The target is a histidine phosphatase family protein from Alphaproteobacteria.

Target sequence: MPLLHFITHPEVVIDPSVPVPEWPLSPAGSHRMSLALEQPWMSGLGAVFSSAERKATDATRLIADRFGLLPIIVAELGENDRSATGYLPKAEFEATVNLFFAHPEESVRGWERAVDAQRRIVAAVERILAEAPGDGDIAIVSHGGVGALLLCHLKNVPISRAEDQPGAGGGCVYSFDRKTRALLSGWRLIED

Starting minibinder sequence: MIEESTEDFKWKRIPGTEDTFIVTFKNKEIIKAITGLESFGIVIVSNKKAAEKLFKQIEEILKK

A model of the two together, with the target as the first chain:
Amino acid sequence: MPLLHFITHPEVVIDPSVPVPEWPLSPAGSHRMSLALEQPWMSGLGAVFSSAERKATDATRLIADRFGLLPIIVAELGENDRSATGYLPKAEFEATVNLFFAHPEESVRGWERAVDAQRRIVAAVERILAEAPGDGDIAIVSHGGVGALLLCHLKNVPISRAEDQPGAGGGCVYSFDRKTRALLSGWRLIED
Amino acid sequence: MIEESTEDFKWKRIPGTEDTFIVTFKNKEIIKAITGLESFGIVIVSNKKAAEKLFKQIEEILKK
């Protein structure tokens, strides 16, 4: 049963002087990726797709190098567009994320609306599923915000932060059947 | 890092790496031949040897 694994990048180097999409994986994030590469669920990969953000392409490189794959960038796999605020300190960021999920039909502080981000990530994933060769697993390396939105869609529930990835460091994965879209698992850590 | 472009593709080194490149294909025949896909024409090439192999494959396709 070929699966799609939706993977969020792990920890990044935070630098308020650099645009957020340009932040790379941190040493801690790279280490968690190295542990994840040894997990049984990764061994069946036939394709890997990535958002264009540096943290995602860093993680994707590690997967592609390990399994001899040619990684594909799909810009529409990007996080909800937060460029209107740029970097926000942790407390302010968390408050804004709460509003983003609570008011999915509104542009919170100029961010992409949650409903628009959901439509975008669903369309991108469906396009990947339609084109990808038929019999191997697919890895998508993307982000927590759009990952939660896709998960709401797959579960056929309203947009809410209840489907957000656990913890604060990213590096989470859920999996679903490529043909049926049936969830095999909810969020778990990539190195578990 | 300097971005290079031809009519068939462009490429750009990822900042802070020696040999990792993002390659954007502008030609559907190259996209299909290299990736096996129809519309996804942006790839990551993670070392000099892989980049050289990729560019040789492109050259062979363009001769036809």

All structures and binding effects here are computed predictions, and experiments might show something different.

## Design 1: L37E

Binder loop residue L37 rests against the target's F49, I72 and E131. With L37E, the predicted affinity of the binder for the target falls sharply. The variant has no reliable pose, but a negative charge probably suits neither the two hydrophobic residues nor the acidic E131.

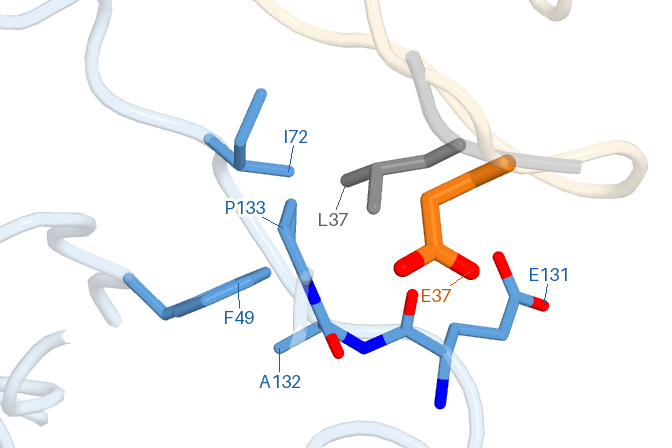
L37E overlaid on the parent's pose near target F49, I72 and E131, with the old side chain gray, the new one orange and target residues blue. Each close-up shows one of several predicted models, with close polar atoms joined by dashes; only those that persist from model to model count as bonds in the text.

## Design 2: F40V

In the same binder loop, F40 lies against target I72, V74, R127, I128 and E131. If F40V is introduced, binding is expected to weaken greatly. The binder can no longer be placed with confidence, and valine is probably too small to cover this broad patch.

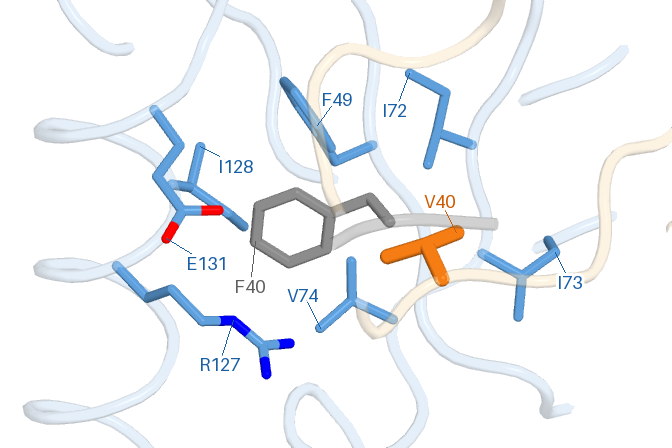
F40V among target residues including I72, V74, R127, I128 and E131.

## Design 3: T20A

Binder loop residue T20 touches target R61 and hydrogen-bonds to it. Against the target, the T20A form is predicted to perform far better than the parent, and it becomes the new parent.

Alanine loses the hydrogen bond but still touches R61. Elsewhere, binder I44 and S46 gain contacts with target T60 and R61, respectively, and binder N47 hydrogen-bonds to target D65. The smaller side chain may let the binder settle more closely against this helix.

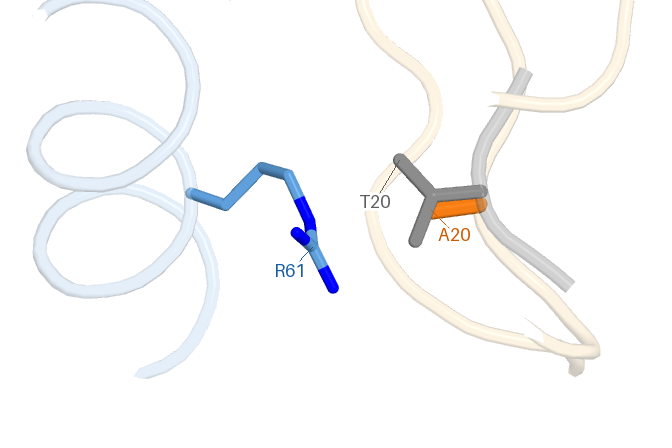
T20A beside target R61.

## Design 4: I22K

I22, on the binder's third strand, packs against target I73. With I22K, predicted affinity drops steeply. No dependable pose emerges; the likely cost is trading a hydrophobic contact for a charge beside a nonpolar side chain.

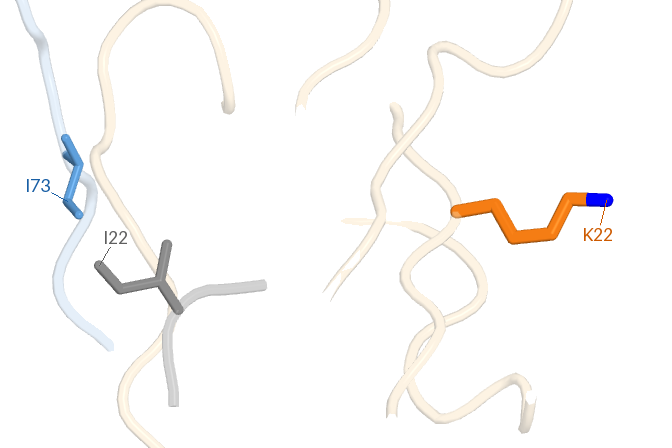
I22K overlaid on the parent's pose, next to target I73.

## Design 5: P15R

Binder loop residue P15 makes a backbone hydrogen bond to target R54. If P15R is introduced, binding is expected to stay about the same. Arginine preserves the bond, which plausibly explains the tolerance, since a backbone contact needs no particular side chain. The parent keeps proline.

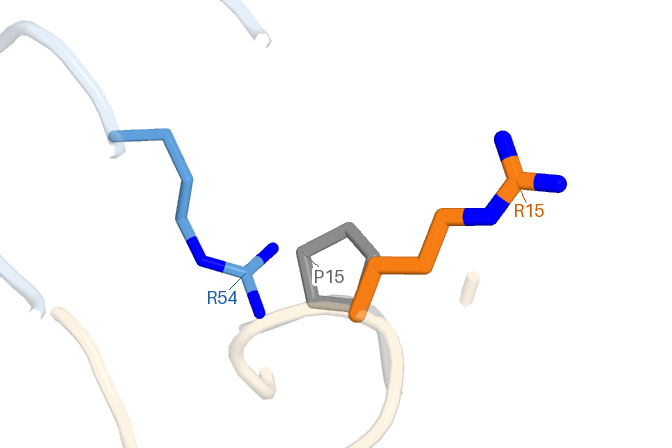
P15R beside target R54.

## Design 6: T17S

Binder loop residue T17 only grazes target R54 and R61. The T17S form performs on a par with the parent in the prediction and is not kept. Serine still brushes R61, while binder I14 loses its contact with target R54. Neither the threonine methyl group nor that contact seems to contribute much.

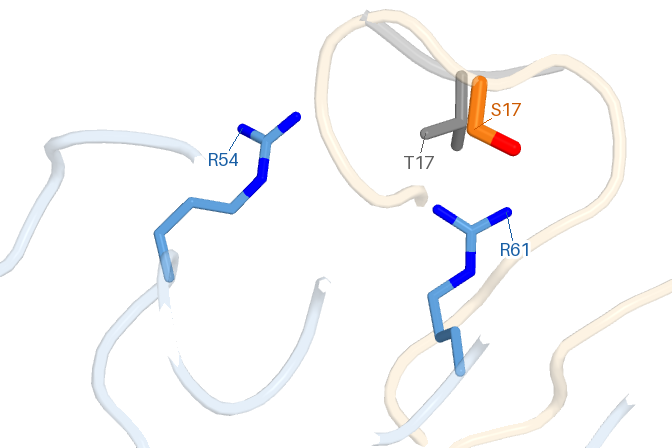
T17S near target R54 and R61.

## Design 7: I22M

This change puts methionine at binder I22, the partner of target I73. With I22M, computed affinity falls a long way, and the pose is uncertain. Since both lysine and methionine fare poorly, the position probably needs isoleucine's compact, branched shape, which also suits a strand.

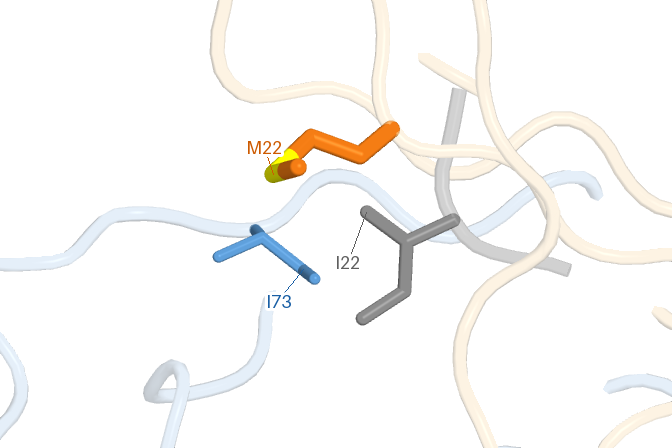
I22M overlaid on the parent's pose, next to target I73.

## Design 8: L37I

Binder L37, which contacts target F49, I72 and E131, is exchanged for its isomer. If L37I is introduced, binding is predicted to weaken severely. There is no trustworthy pose to explain why. Taken with L37E, the result suggests that leucine's shape matters as well as its hydrophobicity.

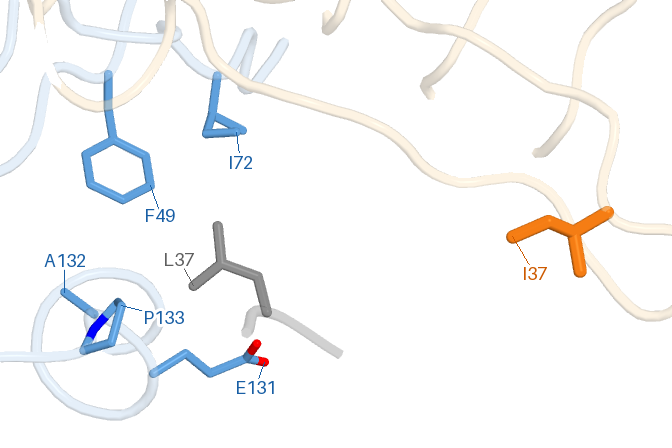
L37I overlaid on the parent's pose near target F49, I72 and E131.

## Design 9: E38K

Binder loop residue E38 hydrogen-bonds through its backbone to target E131. The E38K form is predicted to perform far worse than the parent. Its placement is unreliable, and the original backbone contact does not explain why the side chain matters so much.

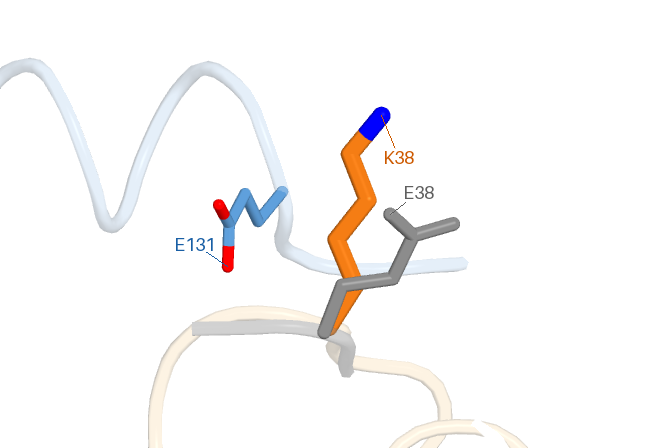
E38K with target E131.

## Design 10: I44L

I44, on the binder's fourth strand, contacts target T57, T60, R61, P71 and I73, and its backbone hydrogen-bonds to that of P71. With I44L, predicted affinity rises, and the parent now carries both T20A and I44L.

Leucine gives up T57 but retains the other contacts. Binder F40 now reaches target F49, and binder S46 gains a backbone hydrogen bond to target R61. Moving the side-chain branch away from the backbone may let the whole strand seat better.

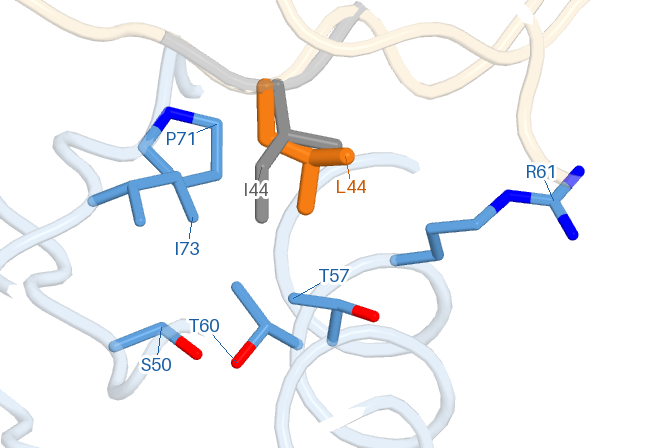
I44L among target residues including T57, T60, R61, P71 and I73.

## Design 11: E38K

In the updated parent, binder E38 still makes its backbone bond to target E131. If E38K is introduced here, binding is again expected to weaken greatly. The binder shifts, lysine finds no stable partner, and binder I14 and P15 both lose target R54. A positive charge near an acidic target residue evidently does not guarantee a salt bridge.

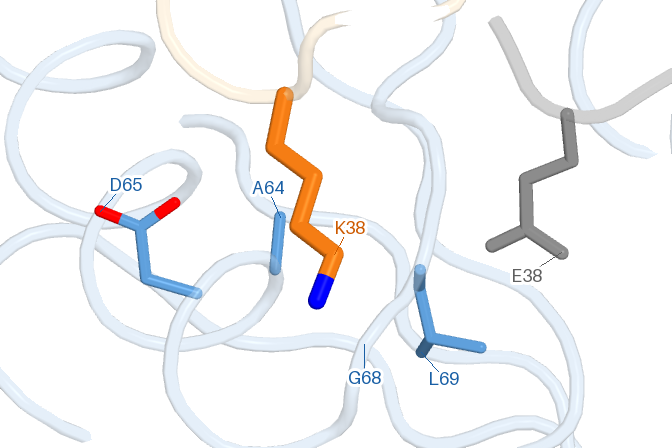
E38K with the parent overlaid on the variant's pose, showing target A64, D65, G68 and L69.

## Design 12: P15W

Tryptophan replaces binder P15, whose backbone bonds to target R54. Against the target, the P15W form is modelled as far worse than the parent. The pose moves, leaving tryptophan without a lasting contact, while binder I14 and F40 lose target R54 and F49, respectively. Because flexible arginine is tolerated here, the rigid bulk of the ring may be responsible.

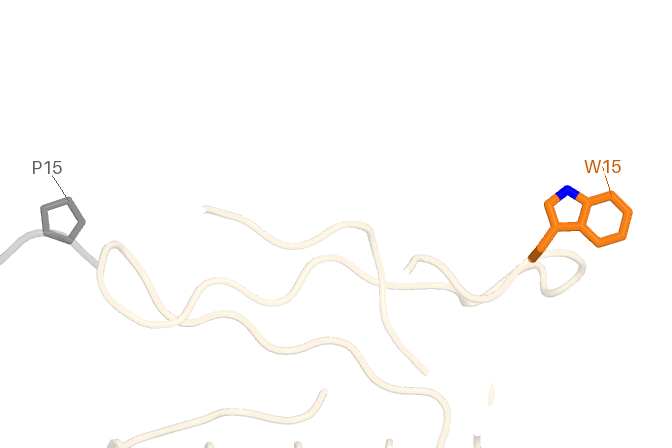
P15W with the parent overlaid on the variant's pose and no target residue near enough to draw.

## Design 13: L44M

Binder L44 sits against target T60, R61, P71 and I73. With L44M, predicted affinity stays about where it was. Methionine keeps these contacts and the backbone bond to P71, probably by flexing into the same space. The parent retains leucine.

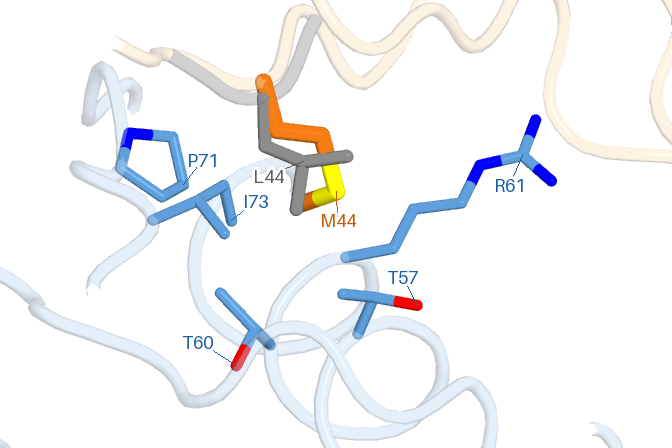
L44M among target T57, T60, R61, P71 and I73.

## Design 14: L44F

This change places an aromatic ring where binder L44 meets target T60, R61, P71 and I73. If L44F is introduced, binding is predicted to become much weaker. Phenylalanine trades T60 for T57 and keeps the rest, while binder T35 gains a contact with target I72. These contacts do not account for the loss, though the ring may be too bulky to fit comfortably.

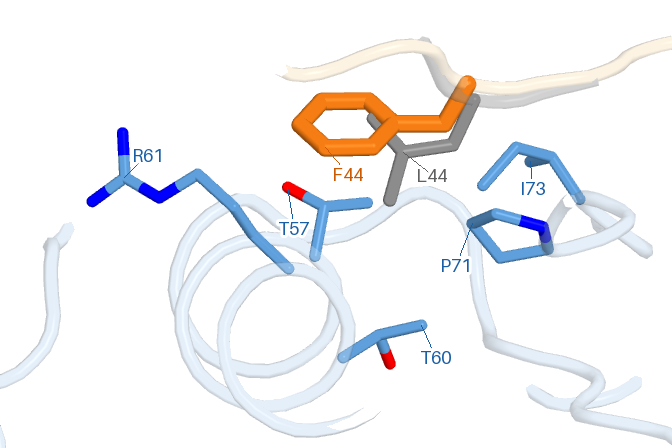
L44F among target T57, T60, R61, P71 and I73.

## Design 15: S39R

Binder loop residue S39 hydrogen-bonds to target E131 through both backbone and side chain. The S39R form is predicted to perform worse than the parent. Arginine lies against target R127 and E131 and forms a salt bridge with E131, but both original bonds disappear. The short, paired bonds probably hold the loop better than a flexible charge pair does.

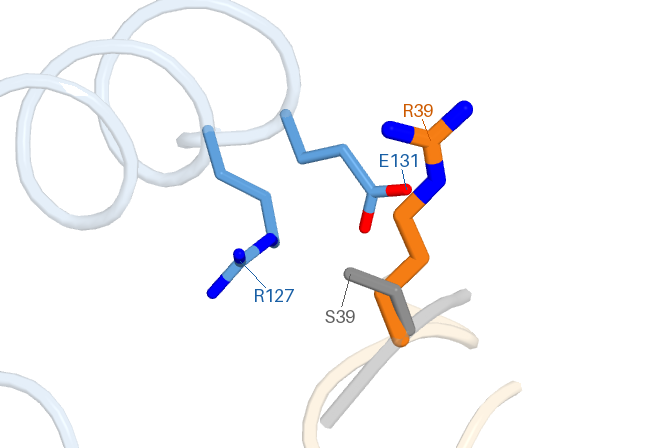
S39R beside target R127 and E131.

## Design 16: F40D

Binder F40 now covers target F49, I72, V74, R127, I128 and E131. With F40D, modelled affinity falls sharply. Aspartate forms a salt bridge with R127 but sits near the target's acidic E76 and E131, and binder E38 and S39 lose their backbone bonds to E131. As with valine, losing the ring's packing is the likely cause, here compounded by repulsion.

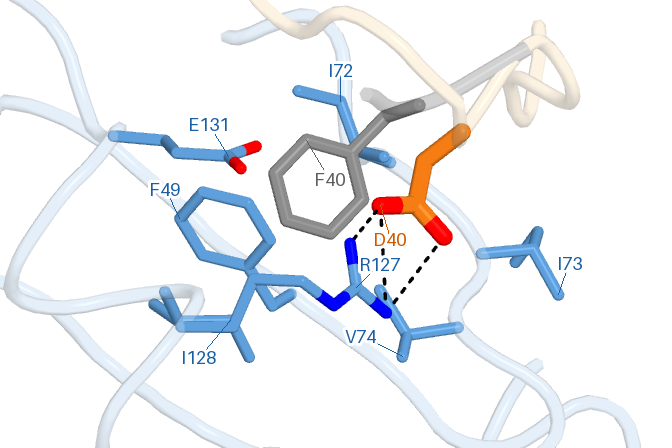
F40D among target residues including F49, I72, V74, R127, I128 and E131.

## What the target wants

Design 10, carrying T20A and I44L, ranks best and is predicted to bind far better than the starting minibinder.

Its sequence: MIEESTEDFKWKRIPGTEDAFIVTFKNKEIIKAITGLESFGIVLVSNKKAAEKLFKQIEEILKK

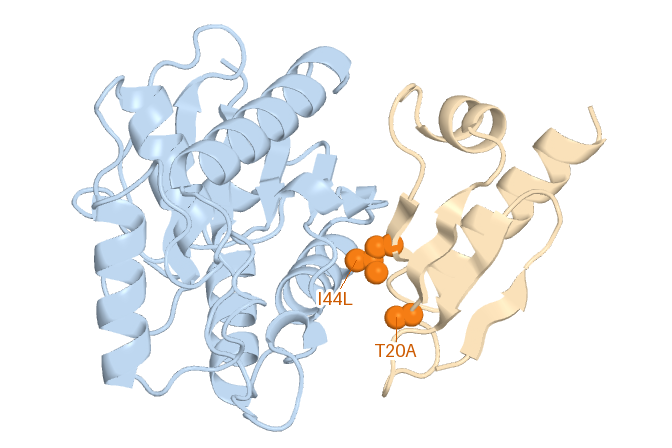
The whole final complex, with the target pale blue, the binder pale orange and the changed side chains, A20 and L44, as orange spheres.

The predictions favor a binder strand whose residues 42 and 44 pair with the target backbone at I73 and P71, supported by well-fitted hydrophobic side chains. They prefer isoleucine at binder position 22, leucine at 37 and phenylalanine at 40, where even the nonpolar alternatives tried fare poorly. At 44 they favor leucine or methionine over isoleucine and phenylalanine.

Small binder residues are favored at two other sites: alanine at 20, against target R61, and serine at 39, bonded to target E131. Binder positions 15 and 17 allow some variation, though tryptophan at 15 is disfavored. The predictions also argue against lysine at 38, against charges at the hydrophobic positions 22, 37 and 40, and against giving up close packing or paired hydrogen bonds for a salt bridge.